Researcher: The target is an ASCH domain-containing protein from Chloroflexus: MQLSPQLWQQIIAATQSQPTWHERLSRWYHTQSNPTIHLVILREPYLSRILSGQKRIESRFAHDRRPPFGRVAVGDILLLKGAGGPLAGLALATEVISRPLSAGEIHEIRRAYEHDLAIADPDFWSAHATARYVTLVWIDDVWPLPPLPLPRRDRRGWVIVQR

The starting nanobody, numbered sequentially along its chain, is: EVQLVESGGGLVQPGGSLRLSCAASGFTPSGKTLAWFRQAPGKEREGVSGILVLLGDIYYADSVKGRFTISSDNAKNTVYLQMNSLRPEDTAVYYCARILSWNGDSIDEGGAAYWGKGTLVTVSS

Modeller: All structures and binding outcomes here are predictions, with no affinity measurements behind them.

Researcher: The first trial is L52->D, in the binder's CDR2, where leucine rests against target I97. What happens?

Modeller: Computed binding goes down sharply, and no reliable pose emerges. Burying a charge against hydrophobic I97 is probably costly.

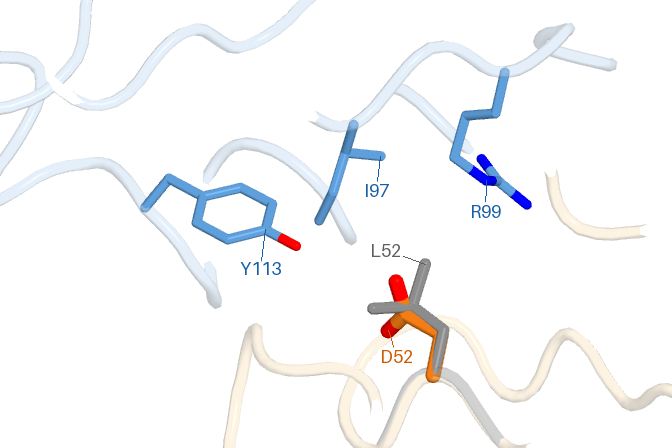
L52->D overlaid on the earlier pose, with the old side chain gray, the new one orange, and target I97, R99 and Y113 blue. Throughout, dashed lines are the polar contacts of just the one model drawn; the description keeps to bonds found in a majority of the models.

Researcher: What about K32->Y + L52->F + L100->I? K32 forms a salt bridge with target E95, and L52 touches I97. L100 lies against E95 and shares a backbone hydrogen bond with target V96.

Modeller: It ranks far lower, with no dependable pose. Losing the charge pair or crowding the interface could contribute, but the mutations cannot be separated.

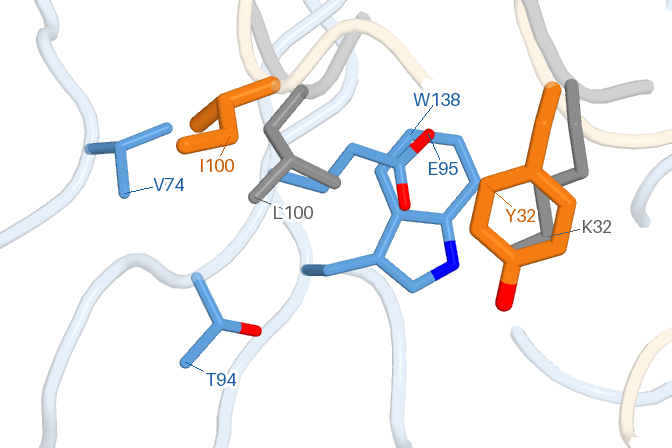
L100->I and K32->Y overlaid on the earlier pose, near target V74, T94, E95 and W138.

Researcher: And L55->R? This CDR2 leucine sits against the target's helical residues E108, I109 and Y113.

Modeller: A large predicted loss, leaving the binder's placement uncertain. Despite nearby E108, the patch seems to prefer a hydrophobic partner.

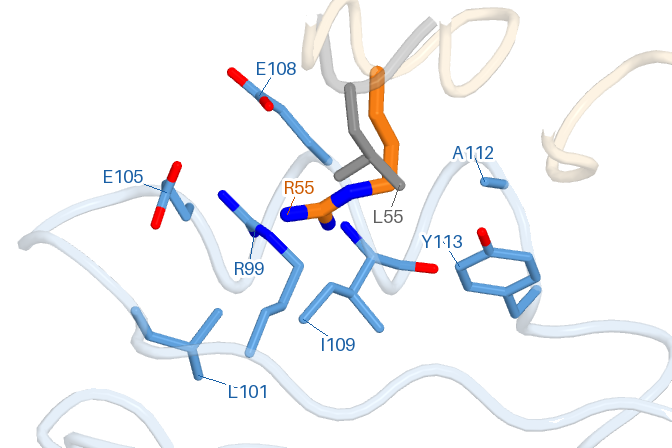
L55->R beside target E108, I109, A112 and Y113.

Researcher: T33->I changes a CDR1 threonine with no consistent target contact. How does it fare?

Modeller: It is expected to be a stronger binder and becomes the working design. I33 reaches target I97, although binder L55 loses contact with E108. Isoleucine probably extends the hydrophobic cover that binder L52 gives I97.

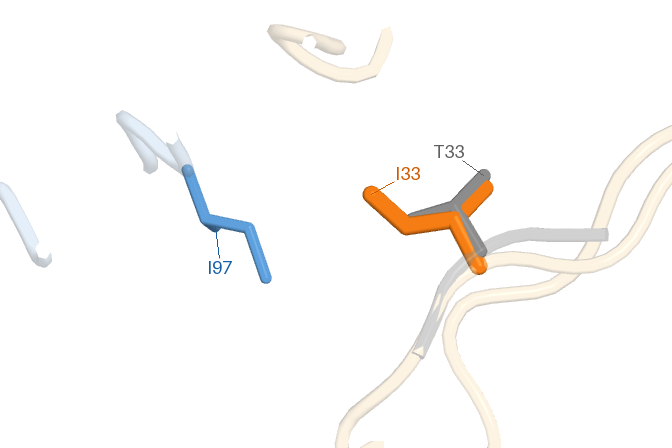
T33->I beside target I97.

Researcher: Next is G31->I + L54->I + L55->Y. G31's backbone hydrogen-bonds to target Y113, L54 touches target R111 and A112, and L55 meets target R99, I109 and Y113.

Modeller: That ranks lower than the working design. I31 loses the hydrogen bond, I54 only grazes Y113, and Y55 keeps just R99 and I109. Binder I33 also leaves I97. The combination apparently loosens the fit on both helix and strand.

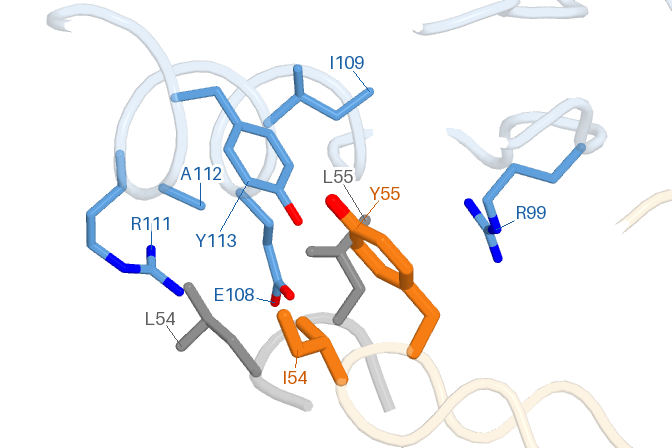
L55->Y and L54->I near target R99, I109, A112 and Y113.

Researcher: What of K32->G + L54->E + R98->T? K32 and R98 both pair with target E95, while L54 lies against R111 and A112.

Modeller: Computed binding goes far down, with no trustworthy pose. Removing both positive partners of E95 is a plausible cause, though the new glutamate may also matter.

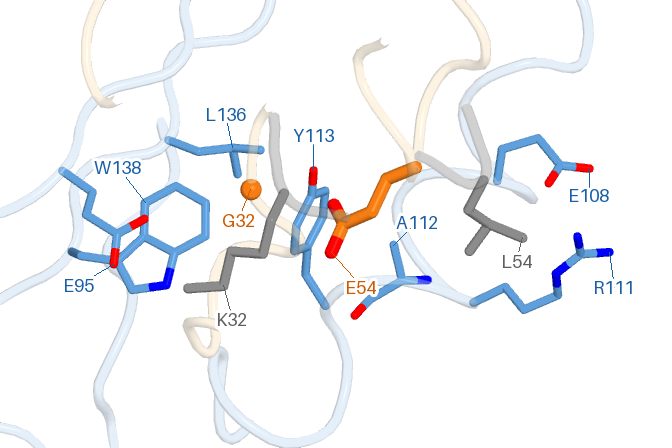
L54->E and K32->G overlaid on the earlier pose, near target E95, R111 and A112.

Researcher: And G31->Y + L55->I + W102->S? G31 and L55 both engage target Y113, and W102, in CDR3, bonds backbone to backbone with target V96.

Modeller: It is expected to be a much weaker binder. Serine could in principle keep that backbone bond, but without a credible pose the cause stays open.

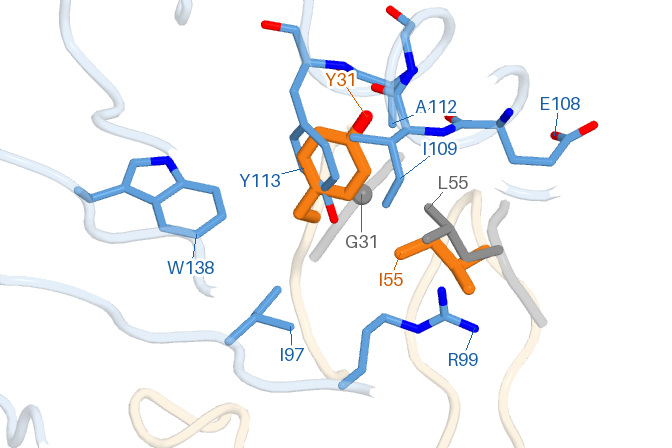
G31->Y and L55->I overlaid on the earlier pose, near target I97, I109 and Y113.

Researcher: How about G31->P + D57->A + L100->N? G31 bonds to target Y113, D57 forms a salt bridge with target R99, and L100 contacts E95 and V96.

Modeller: Far inferior by the score, and no pose is convincing. Proline restricts the backbone, alanine removes a charge, and asparagine is short and polar, so any could be responsible.

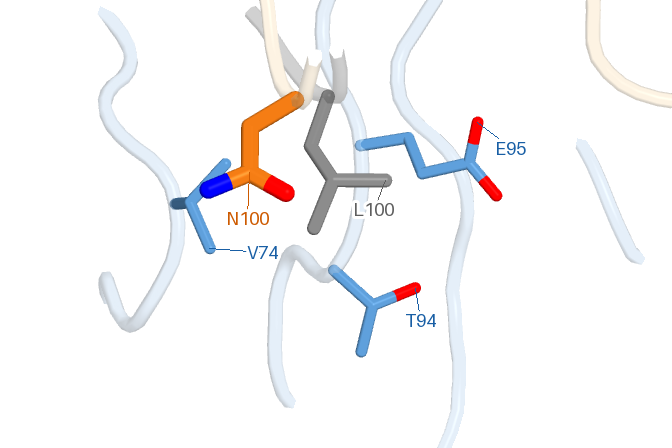
L100->N overlaid on the earlier pose, near target V74, T94 and E95.

Researcher: E109->P alters a binder CDR3 residue that makes no lasting contact with the target. What follows?

Modeller: A predicted gain, so it joins T33->I in the working design. Proline makes no lasting contact either, so the interface doesn't explain this. It might steady the loop.

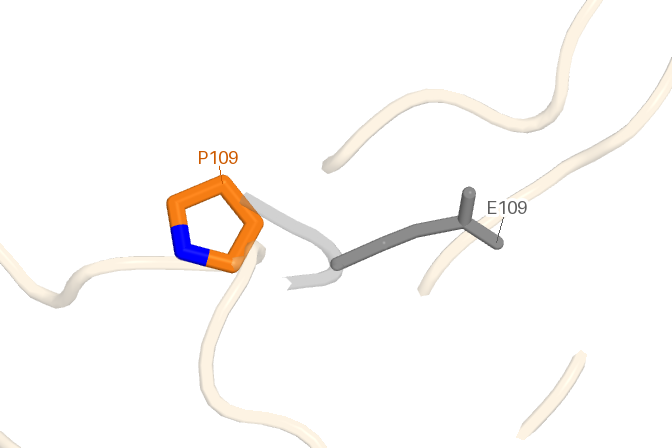
E109->P, with the earlier binder overlaid on the new pose and no target residue close enough to draw.

Researcher: What does G31->T do alone, at the glycine bonded to target Y113?

Modeller: Computed binding goes down. T31 keeps the bond and also leans on Y113, but its neighbours rearrange. Binder L54 trades target R111 for E108 and Y113, L55 trades Y113 for E105, and W102 loses a backbone bond to target S98. The added side chain may shift how the binder sits.

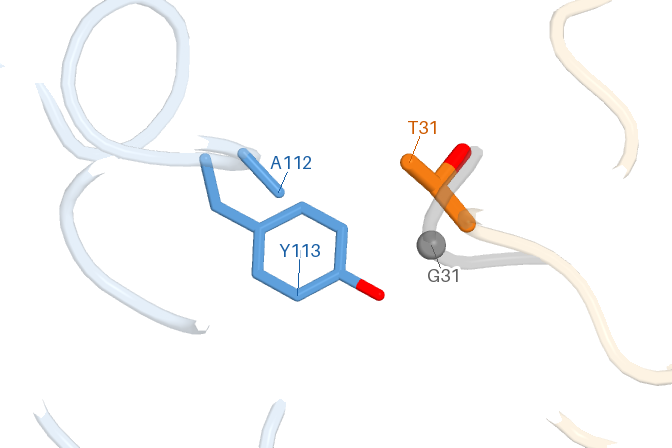
G31->T beside target A112 and Y113.

Researcher: Then I33->S + S101->Q + N103->D? I33 covers target I97. In CDR3, S101 brushes target V74 and V96, and N103 brushes S98.

Modeller: It ranks far lower. Q101 hydrogen-bonds to the backbone of target V72 and V74 and touches A73, while D103 still only grazes S98. However, S33 gives up I97 and binder L54 leaves R111. The new polar bonds perhaps cannot replace the lost packing.

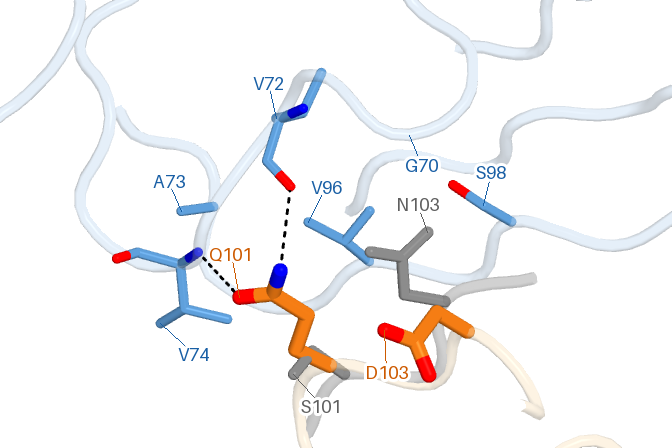
S101->Q and N103->D near target V72, A73, V74 and S98.

Researcher: And K32->R + L55->I + S101->K? K32 pairs with target E95, L55 now touches E108, I109 and Y113, and S101 skims V74 and V96.

Modeller: The predicted loss is large. R32 keeps the salt bridge and reaches target W138, but comes close to target R56. I55 sits on A112 and Y113, and K101 makes only glancing contacts. Repulsion between the arginines and the lost I109 contact are both possible reasons.

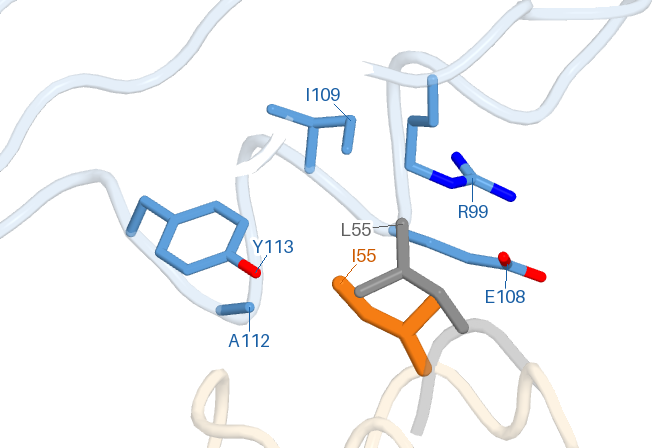
L55->I near target E108, I109, A112 and Y113.

Researcher: What about G31->S + L55->F + L100->K? G31 bonds to target Y113, L55 lies on that same helix, and L100 contacts E95 and V96.

Modeller: Computed binding is essentially unchanged, and the working design stays. S31 touches Y113 without the backbone bond, F55 meets target R99, E105 and I109, and binder L54 trades R111 for Y113. K100 preserves both of leucine's contacts, probably because its long aliphatic stem packs similarly. Gains and losses may cancel.

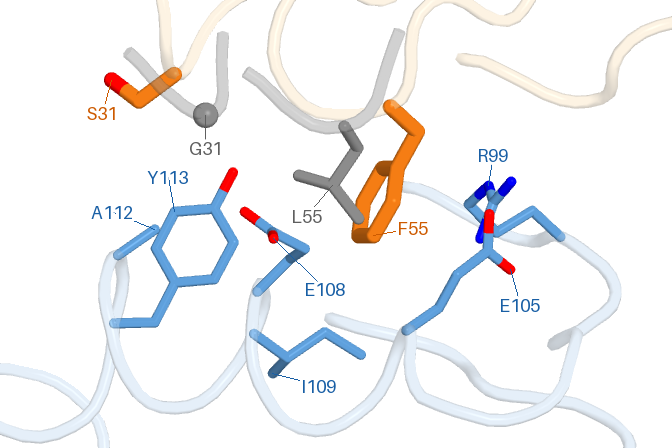
L55->F and G31->S near target R99, E105, I109 and Y113.

Researcher: L54->W replaces the leucine against target R111 and A112. How does that trial compare?

Modeller: It is inferior by the score. Tryptophan keeps R111 and hydrogen-bonds to target E108, but loses A112. The smaller leucine likely fits this helix surface more closely.

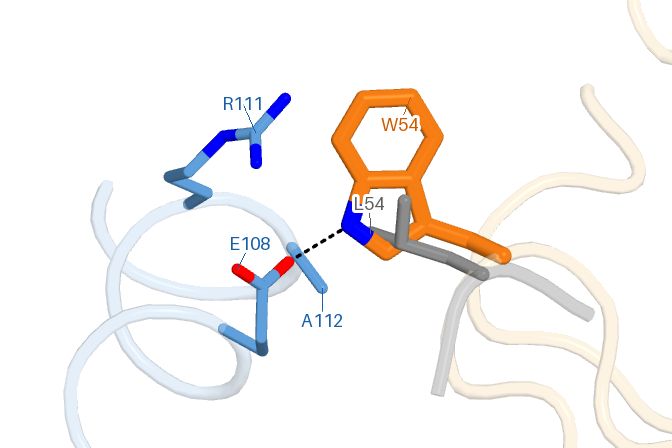
L54->W beside target E108, R111 and A112.

Researcher: Next, I99->V + S101->Y + G111->N, all in CDR3. Binder I99 and G111 have no regular target contact, and S101 skims V74 and V96.

Modeller: Computed binding goes up, and all three enter the working design. Y101 settles against target V96, while V99 grazes E95 and N111 grazes V74. Binder K32 loses its salt bridge, and L54 leaves target R111. An aromatic ring against valine could supply the gain, but no mutation is isolated.

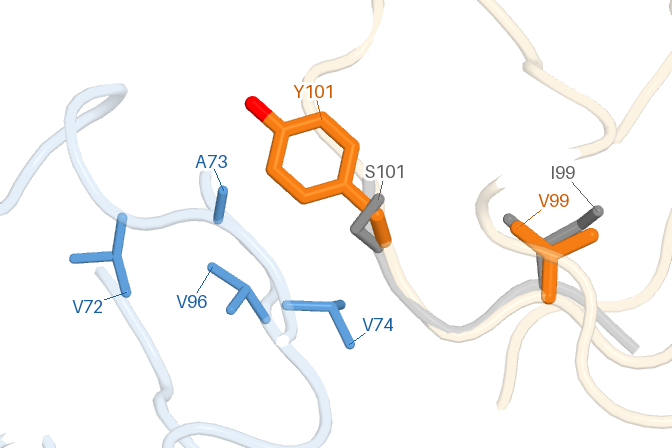
S101->Y and I99->V near target V72, A73, V74 and V96.

Researcher: And N111->T, at the binder asparagine that grazes target V74?

Modeller: It is expected to be a much weaker binder, with no reliable placement. So faint a contact hardly explains that. Branched threonine may disfavor a loop shape that glycine and asparagine both allow.

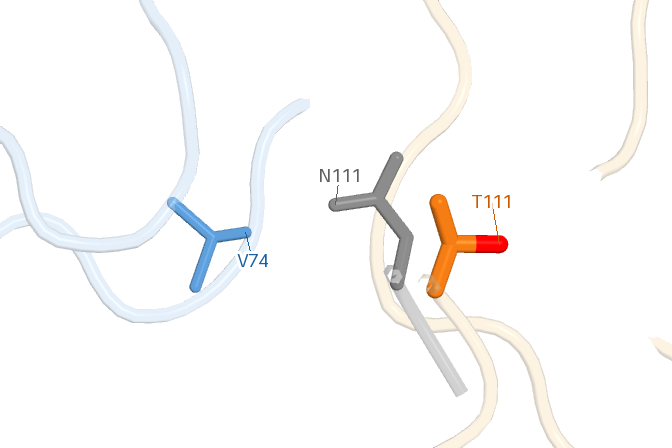
N111->T beside target V74.

Researcher: What does G56->S do? This CDR2 glycine has no persistent target contact.

Modeller: It ranks far lower. Serine has none either, but binder K32 regains its bridge to E95 and W102 loses its packing against I97. The effect looks indirect, perhaps through a turn that needs glycine's flexibility.

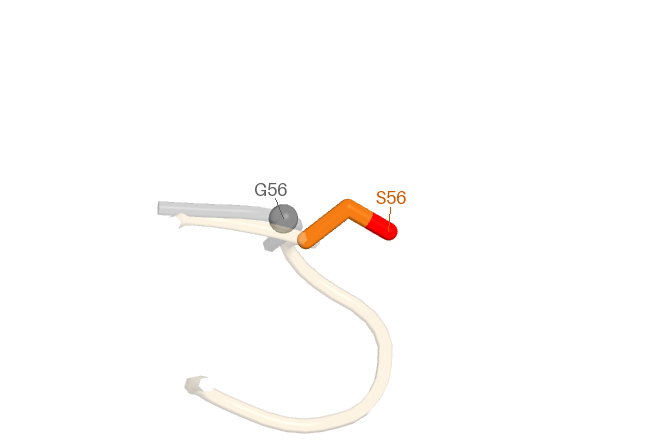
G56->S, with no target residue close enough to draw.

Researcher: Which design ranks highest overall?

Modeller: The one carrying T33->I + I99->V + S101->Y + E109->P + G111->N, a large predicted gain over the start with a confidently modelled interface: EVQLVESGGGLVQPGGSLRLSCAASGFTPSGKILAWFRQAPGKEREGVSGILVLLGDIYYADSVKGRFTISSDNAKNTVYLQMNSLRPEDTAVYYCARVLYWNGDSIDPGNAAYWGKGTLVTVSS

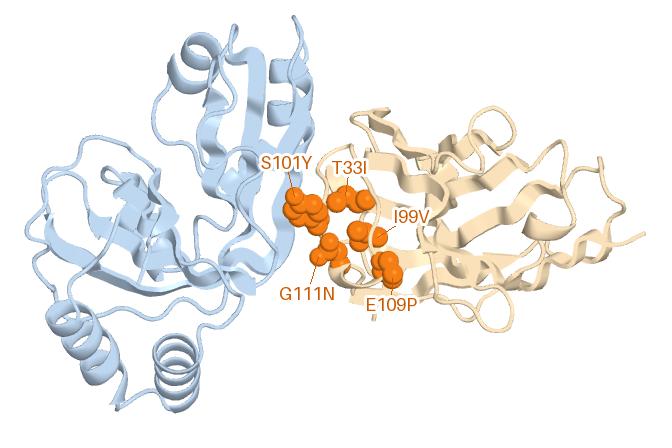
The final complex, with the target pale blue, the binder pale orange and side chains that differ from the start as orange spheres.

Researcher: What does this target want from a binder?

Modeller: The predictions favor hydrophobic cover along the target's strand, with binder I33, L52 and W102 around I97, and Y101 on V96. Backbone hydrogen bonds from binder L100 and W102 hold CDR3 against that strand. On the target's helix, they favor leucines at binder 54 and 55, with G31 bonding to Y113. Opposite charges complete the interface, binder D57 with target R99 and binder R98 with target E95, while K32's bridge appears dispensable.

They also favor binder G56, P109 and N111, possibly for loop shape. They argue against aspartate at 52, arginine at 55, tryptophan at 54 and threonine at 31, and against adding hydrogen bonds at the expense of existing hydrophobic packing.